Target, UPF0235 protein D6682_06040 from unclassified Zetaproteobacteria (possibly one domain of it): MIPEGVCDCGSDGLYLRVHAQPGARNPGVRGLHGNAVKVAVREAAEGGKANRAVAQVVAEGLGVTVRDVTVRSGRTARAKRLFIAGDAQLLRRRLLDWLGLREG
Starting binder, a nanobody numbered sequentially along the chain: QVQLQESGGGLVQPGGSLRLSCAASGSISSINVMGWYRQTPGNQRELVATISSRGGTNYADSLKGRFTISRENAENTVYLQMNSLKPEDTAIYYCKYVEFRRYGDSDIYWGQGTQVTVSS

The predicted pose of the binder on its target:
């Protein structure tokens, strides 16, 4: 089961809370941190590189293109809110499967 | 129908390495997630790592970077490179395949498991 507030279904896509970990040796998701998905990226925090890397990790995990992923808030903070364009319920199901949180 | 075949388990000394493989065959979708879970007697299966068909990875935080998941889509095969192995990594490791569906629930398939034993 996914904690409340990790994601929200909108009419045009899925909103997702992310806790970014810049400067990591091995990129990828590291499960949950509170009500956010922990996303490790190699890129440093400055210059927008970490934002692009976070978007790429999420896009790969959900099977969408990086163009569909937007950082809506927290562009200079570790706590970020992303928007993933598409069918929100489908994207939520993919998120659960990718995070290993779906029963069954 | 999807069939999964794990391999690469065995006995290894603490500090050693193993590489697990899981080959998927049958009706393989273009959008899927494969992963590794492990289980000790009397406990529920626990997530180790997943990787999407697009290469997006997720790792259990407890692994602290010791394991790396990868895949070769041409062969529908996922690998788990396990380094710096500890006795607590001893478990049966199961491959899981999840088919992303456009409608309804995803189909889930499990392998038969491969034993990993870490002891001196």
């Amino acid at each position: 089961m996914i904690p409340e507030g990790v994601c929200d279904c909108g009419s045009d896509g899925l909103y997702l809370r992310v806790h970014a970990q810049p400067g990591a040796r091995n990129p990828g998701v590291r499960g949950l941190h509170g009500n956010a998905v922990k996303v490790a990226v190699r890129e440093a925090a400055e210059g927008g590189k970490a934002n692009r890397a976070v978007a790429q990790v999420v896009a790969e995990g959900l099977g969408v293109t990086v163009r569909d992923v937007t950082v809506r808030s927290g562009r200079t903070a570790r706590a970020k809110r992303l928007f993933i364009a598409g069918d929100a319920q489908l994207l939520r199901r993919r998120l659960l499967d990718w995070l290993g949180l779906r029963e069954g | 129908q999807v069939q999964l075949q794990e391999s690469g388990g065995g006995l290894v000394q603490p500090g050693g390495s193993l590489r697990l493989s899981c080959a998927a065959s049958g009706s393989i979708s273009s959008i899927n997630v494969m992963g590794w879970y492990r289980q000790t007697p009397g406990n529920q299966r626990e997530l180790v790592a997943t990787i999407s068909s697009r290469g997006g990875t997720n790792y259990a935080d407890s692994l602290k970077g010791r394991f790396t998941i990868s895949r070769e889509n041409a062969e529908n095969t996922v690998y788990l490179q396990m380094n710096s192995l500890k006795p607590e990594d001893t478990a049966i490791y199961y491959c899981k395949y999840v088919e992303f569906r456009r409608y309804g629930d995803s189909d889930i398939y499990w392998g038969q498991g491969t034993q990993v034993t870490v002891s001196s």

The nanobody sat against three parts of the target: the strand at V29, R30 and G31, the helix carrying E60 and G61, and the C-terminal helix with R94, D97, W98 and L99. CDR2 did most of the work. The side chains of T50, S52 and N58 hydrogen-bonded to the target's backbone, while T57 and Y59 paired backbone to backbone with the target's V29. In CDR3, V98 and F100 lay against the target's D97. Structures and rankings here are all computed estimates of interface quality; no experiment stands behind them.

## Step 1: V33I

The mutation V33I, in CDR1, ranked far worse, and the running best stayed as it was. V33 had packed against the target's W98. The model found no clear placement for the isoleucine variant, so there were no new contacts to compare. Isoleucine is only slightly larger than valine, and perhaps there was little spare room beside W98 in this pose.

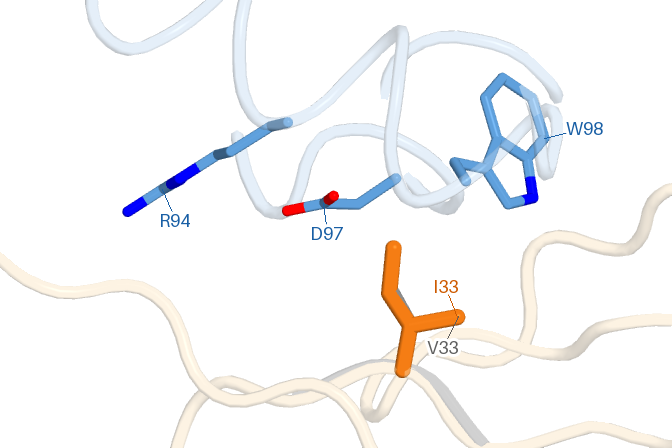
V33I laid onto the earlier design's pose, near the target's R94, D97 and W98; old side chain gray, new one orange, target residues blue. Throughout, dashed lines are the polar contacts of just the one model drawn; a bond that most other predictions lack is treated as absent in the text.

## Step 2: Y59N and I108M

Y59N, at the end of CDR2, and I108M, in CDR3, together ranked better and became the running best. N59 kept the backbone pairing with the target's V29 but gave up the tyrosine ring's packing on R30. M108 still touched the target's G104 and now reached R102 as well. The longer, flexible methionine may have helped, though the pair was never separated.

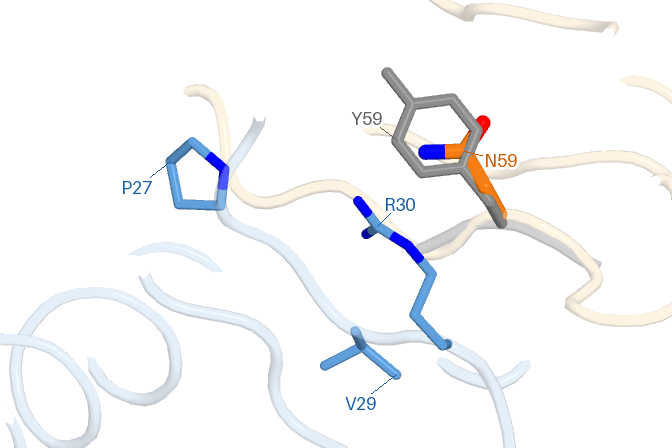
Y59N, with the target's P27, V29 and R30.

## Step 3: N58L

The mutation N58L, in CDR2, sharply decreased predicted affinity and was dropped. N58 had been a busy residue: its side chain hydrogen-bonded to the backbone of the target's G31, W98 and L99, and it packed on V29 and L99. Leucine produced no dependable pose. It cannot form side-chain hydrogen bonds, which probably left those backbone groups unsatisfied.

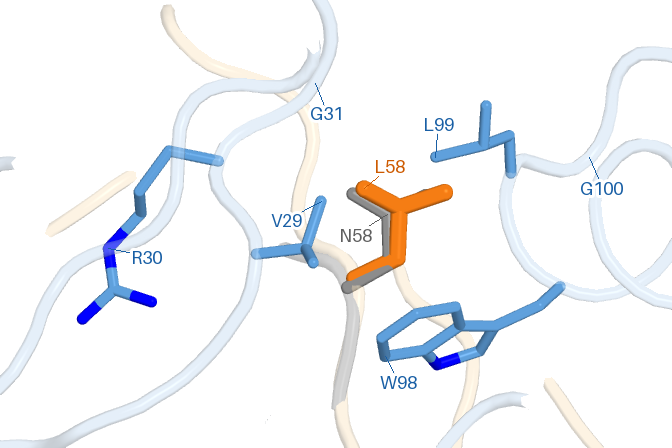
N58L laid onto the earlier design's pose, among the target's V29, R30, G31, W98, L99 and G100.

## Step 4: G55E and R101Y

With G55E in CDR2 and R101Y in CDR3, predicted binding was far weaker, and the running best did not change. G55 had grazed the target's E60, and R101 had lightly touched L90. No trustworthy arrangement emerged for the pair. A glutamate at 55 would bring negative charge towards the target's acidic E60, a likely problem, but the share owed to R101Y is unknown.

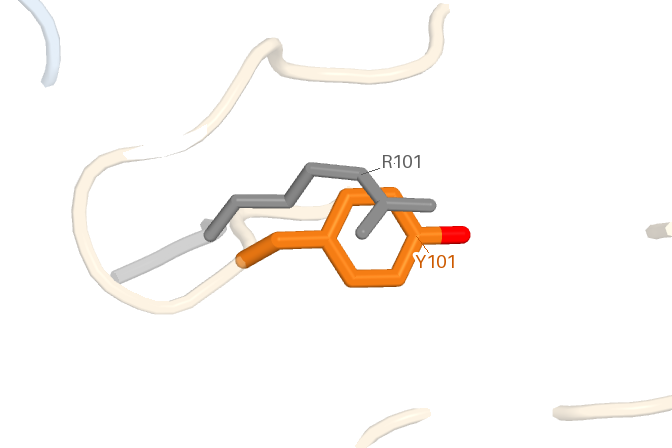
R101Y laid onto the earlier design's pose, with no target residue close enough to be drawn.

## Step 5: N59Y and R102I

N59Y, which restored the starting tyrosine, came with R102I in CDR3; the pair ranked far worse and was set aside. N59 had paired through its backbone with the target's V29, while R102 had only brushed L90 and R93. The model could not place the variant convincingly. Those earlier contacts were too modest to explain so large a drop, and neither mutation can be singled out.

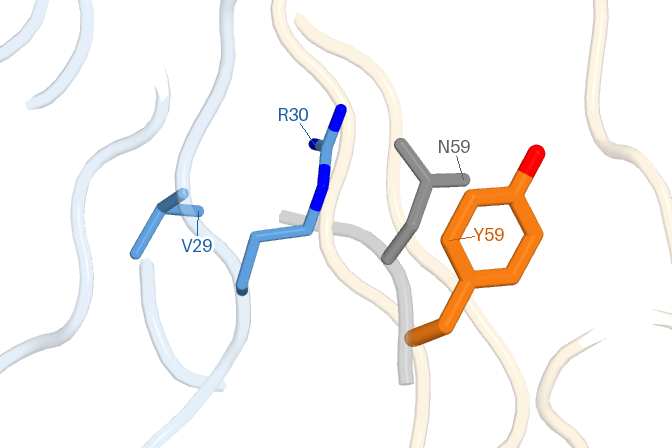
N59Y, with the target's V29 and R30.

## Step 6: V33F and G55P

V33F in CDR1 and G55P in CDR2 were together predicted to destabilize the complex severely, so the running best stood. By this point V33 made only light contact with the target's D97 and W98, and G55 only light contact with E60. Neither replacement could be located with any certainty. Phenylalanine is much bulkier than valine and proline much more rigid than glycine, so either could have disturbed the fit.

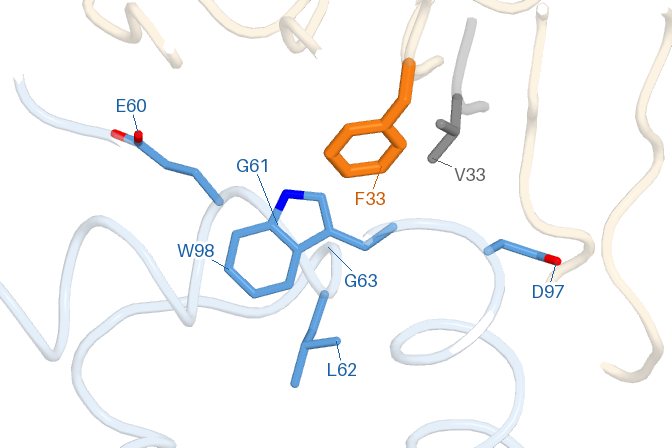
V33F, with the target's E60, G61, L62, G63, D97 and W98.

## Step 7: R54H and V98R

The mutations R54H, in CDR2, and V98R, in CDR3, ranked far worse as a pair and were not kept. R54 had lain along the target's E60 and G63; V98 had rested on D97. No usable pose came back. Histidine is shorter than arginine and usually less charged, which suits an acidic neighbor such as E60 less well. An arginine near D97 looks reasonable on charge, so the contacts gave no clear reason against V98R.

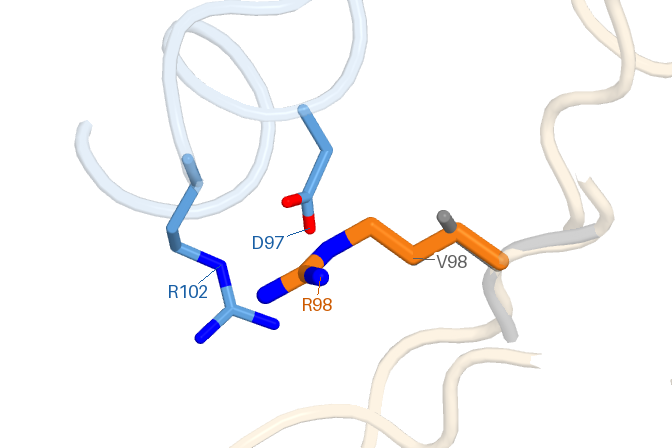
V98R laid onto the earlier design's pose, with the target's D97 and R102.

## Step 8: T50Q and S52F

T50Q and S52F, both in CDR2, brought a steep fall in predicted affinity, and the running best was retained. T50's side chain had hydrogen-bonded to the backbone of the target's W98. S52's had done the same at E60, and S52 also packed on G61. The variant's position stayed unresolved. Phenylalanine is large and cannot hydrogen-bond through its side chain, a plausible cost at 52, but T50Q was not tested apart from it.

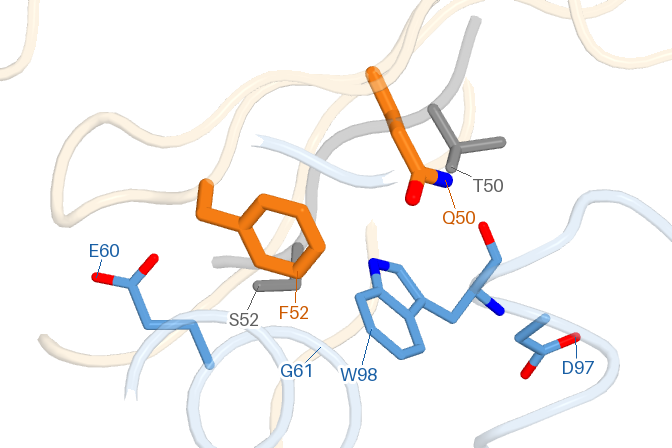
S52F and T50Q, with the target's E60, G61, D97 and W98.

## Step 9: T57I and N58V

T57I and N58V, neighbors in CDR2, ranked far worse together and went no further. T57 had paired backbone to backbone with the target's V29, and N58 still held the backbone of G31, W98 and L99 through its side chain. The model offered no settled pose. Both replacements swap a polar side chain for a greasy one, so the loss of N58's hydrogen bonds is again a likely contributor.

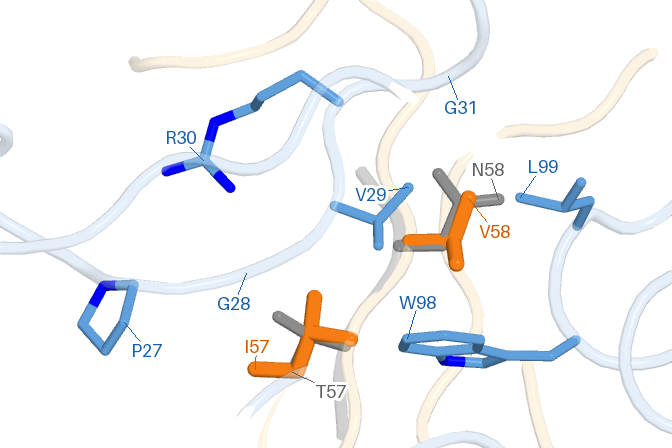
N58V and T57I laid onto the earlier design's pose, with the target's P27, G28, V29, G31, W98 and L99.

## Step 10: G55N and G56L

With G55N and G56L at the tip of CDR2, predicted binding became much weaker, leaving the running best in place. G55 had barely met the target's E60, whereas G56 had used its backbone to hydrogen-bond with W98. Neither new residue had a reliable position. Added side chains at two adjacent glycines may have upset the loop's shape, though which one mattered more is open.

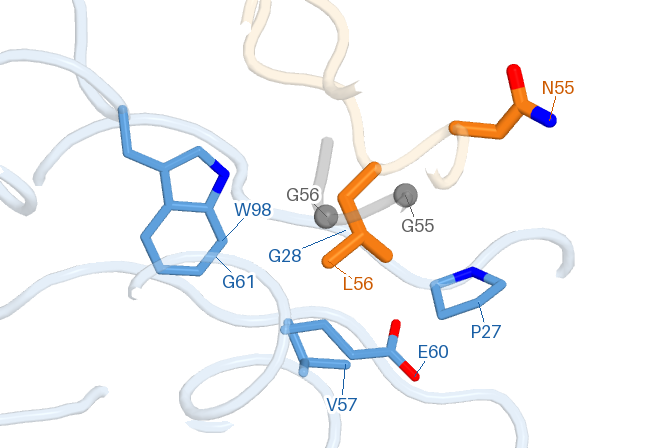
G56L and G55N, with the target's P27, G28, V57, E60, G61 and W98.

## Step 11: G56Y

The single mutation G56Y, in CDR2, was predicted to stabilize the complex and became the running best. G56's backbone bond to the target's W98 disappeared, but Y56 packed on P27, Q56, V57 and E60 as the whole pose shifted. S52 now hydrogen-bonded to E60 itself rather than to its backbone, and framework residue Q44 gained contact with R102. T50 lost its bond to W98. Tyrosine's broad aromatic ring probably repaid those losses with new contact area.

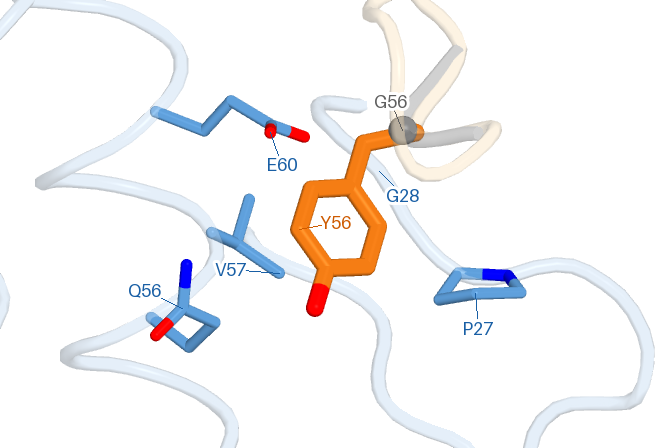
G56Y, with the old binder laid onto the new pose, beside the target's P27, G28, Q56, V57 and E60.

## Step 12: S53K and T57R

S53K and T57R, both in CDR2, ranked worse, by a plain rather than a large margin, and were not carried forward. K53 touched the target's E60 as lightly as S53 had. R57 kept the backbone pairing with P27 and V29 but lost both hydrogen bonds that T57 had made to R30. Placing one arginine near another probably brought repulsion between like charges.

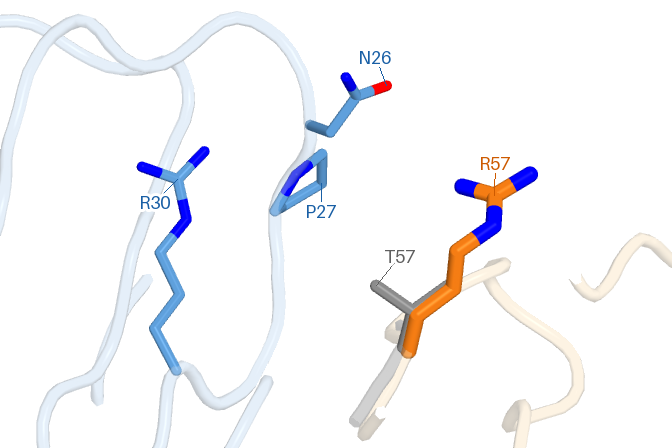
T57R, with the target's N26, P27 and R30.

## Step 13: N58Y and K96Y

N58Y in CDR2 and K96Y in CDR3 greatly decreased predicted affinity, and the running best held. In the shifted pose, N58 packed on the target's V29 and its side chain bonded to W98's backbone, while K96 formed a salt bridge with D97. The variant had no well-defined pose. Tyrosine carries no positive charge to pair with D97, a likely cost, but the bulkier residue at 58 may have contributed too.

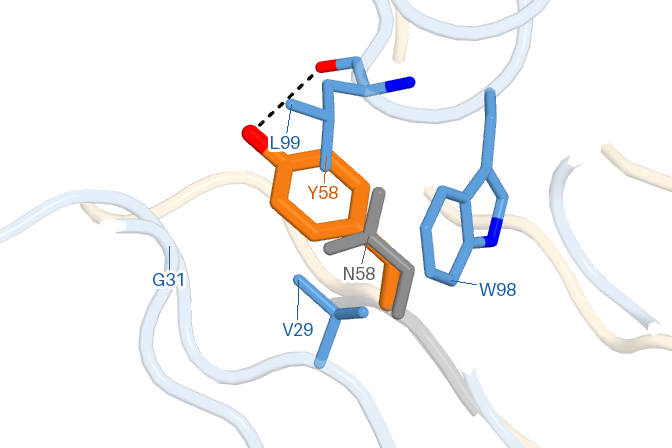
N58Y, with the target's V29, G31, W98 and L99.

## Step 14: Y56F and N58A

Y56F and N58A, both in CDR2, ranked far worse and were rejected. F56 kept all of Y56's packing on the target's P27, Q56, V57 and E60. A58 still lay on V29 but lost the side-chain hydrogen bond to W98's backbone, which alanine cannot make. That loss is the clearest candidate cause. Contacts from R54 to Q56 and from M108 to D97 also went, while Y37 gained a bond to D97's backbone.

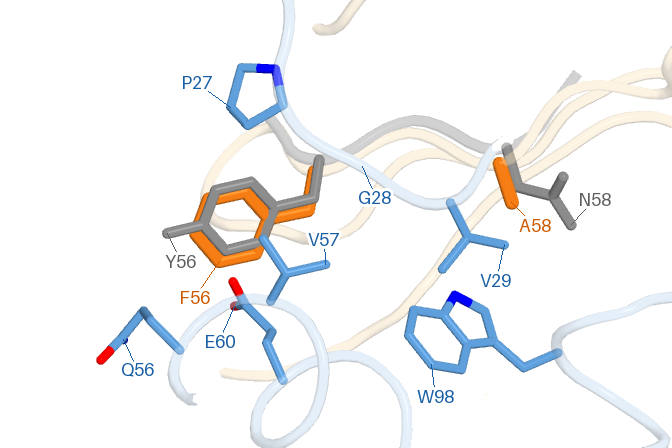
Y56F and N58A, with the target's P27, V29, Q56, V57, E60 and W98.

## Step 15: S53E and N58F

The CDR2 mutations S53E and N58F were together predicted to destabilize the complex strongly, so the running best remained. F58 packed more widely, on the target's V29, G31 and L99, yet N58's bond to W98's backbone was gone. E53 placed a negative charge close to E60, where repulsion is the likely result. Elsewhere, T57's side-chain bond to R30 and M108's packing on D97 were lost.

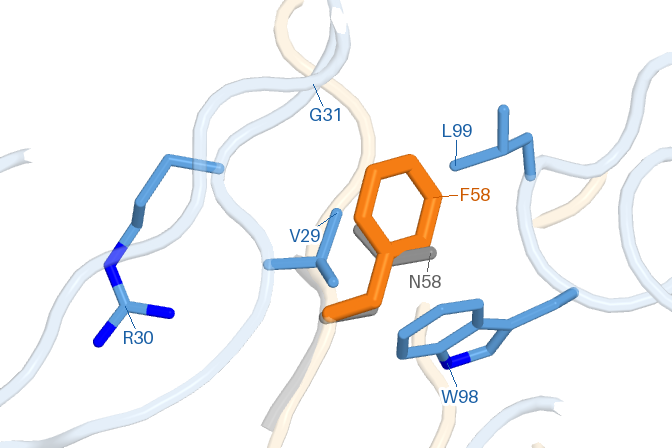
N58F, with the target's V29, R30, G31, W98 and L99.

## Step 16: S53N and R101E

S53N in CDR2 and R101E in CDR3 ranked far worse, and neither was adopted. Their contacts hardly changed: N53 still skimmed the target's E60, and E101 kept the backbone hydrogen bond to R94. An acid near R94 might even have seemed favorable. The contacts do not explain this result.

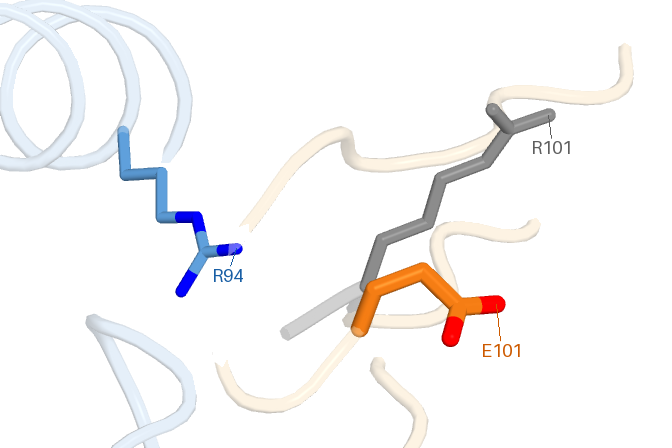
R101E, with the target's R94.

## Step 17: R101L and G104V

R101L and G104V, both in CDR3, gave weaker predicted binding, a plain step down, and the running best was unchanged. L101 kept its backbone bond to the target's R94, V104 added another, and D105 gained packing on L90. Against that, R54's salt bridge with E60 was lost. Losing that charge pair may have outweighed the gains, though it lay away from both mutations.

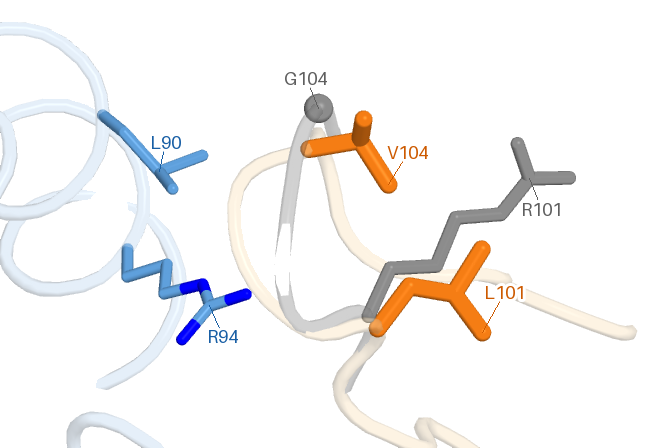
G104V and R101L, with the target's L90 and R94.

## Step 18: V33I and G104R

V33I in CDR1 and G104R in CDR3 together increased predicted affinity and became the running best. V33 had only brushed the target's E60; I33 packed on G61. S53 gained a backbone hydrogen bond to E60, while R104 touched L90 and R94 no more than G104 had. The same V33I had failed alone in the earlier pose, so its surroundings probably matter, but G104R's share is unresolved.

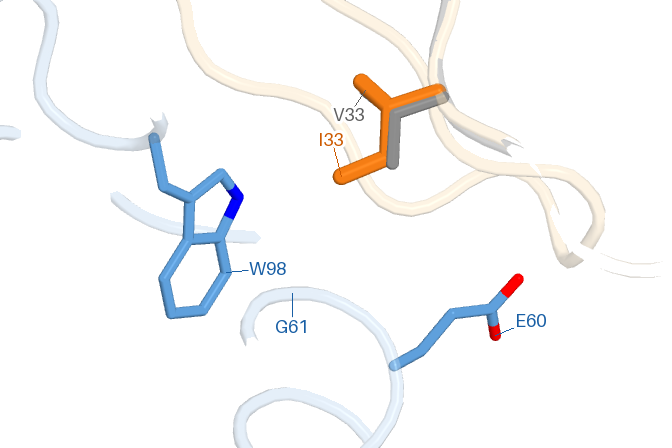
V33I, with the target's E60, G61 and W98.

## Step 19: R54N and Y56G

R54N and Y56G, both in CDR2, ranked far worse and were discarded. R54 had packed on the target's Q56 and E60 and held E60 with a backbone hydrogen bond and a salt bridge. Y56 had covered P27, Q56, V57 and E60. The variant could not be docked with any assurance. Asparagine has no charge to offer E60 and glycine no ring to pack, so both losses plausibly hurt.

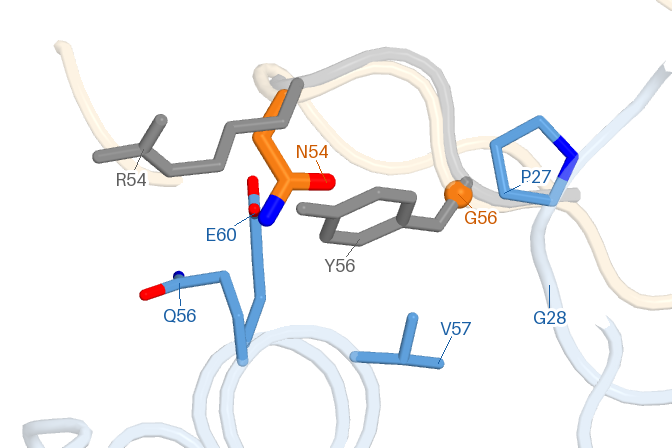
Y56G and R54N laid onto the earlier design's pose, with the target's P27, G28, Q56, V57 and E60.

## The design that stood at the end

The best design overall was the one from step 18, which ranked far better than the start. It carried V33I, G56Y, Y59N, G104R and I108M.

Final binder: QVQLQESGGGLVQPGGSLRLSCAASGSISSINIMGWYRQTPGNQRELVATISSRGYTNNADSLKGRFTISRENAENTVYLQMNSLKPEDTAIYYCKYVEFRRYRDSDMYWGQGTQVTVSS

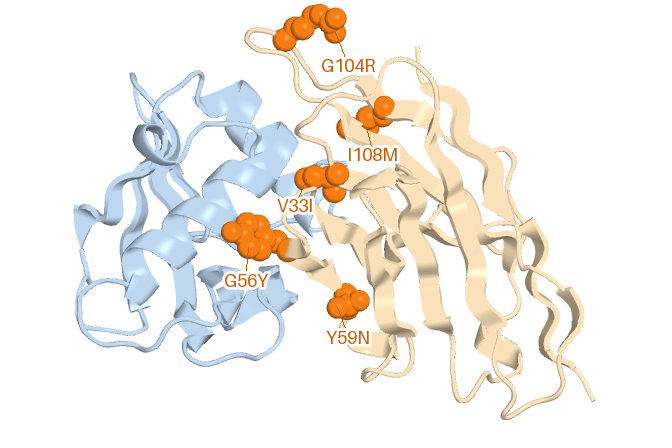
The whole final complex, target pale blue and binder pale orange, with the side chains that differ from the start as orange spheres.

## What this target wants from a binder

The predictions favored a CDR2 that covers the target's E60 helix and its V29 strand together. At 56 they favored a broad aromatic: tyrosine ranked better on its own, while leucine, phenylalanine and glycine fell only in company with other mutations. At 54, arginine suited acidic E60; histidine and asparagine both ranked far worse, each in a pair.

Position 58 called for asparagine, whose side chain can bond to the target's backbone. Leucine failed alone, and valine, tyrosine, alanine and phenylalanine failed in pairs, so extra greasy contact did not make up for the lost polarity. Threonine at 57 was favored over isoleucine and arginine, and serine at 53 over lysine, glutamate and asparagine, again from paired tests.

In CDR3, the predictions favored keeping K96 opposite the target's D97; the final model also paired D105 with R93. R101 outranked tyrosine, glutamate and leucine, but always with a second mutation present. Isoleucine at 33 was favored only in the shifted pose and alongside G104R, and N59 and M108 likewise earned their place as a pair.

The things to avoid, on these predictions, are an acid facing the target's E60, extra positive charge beside its R30, and the loss of polar side chains that hold its backbone.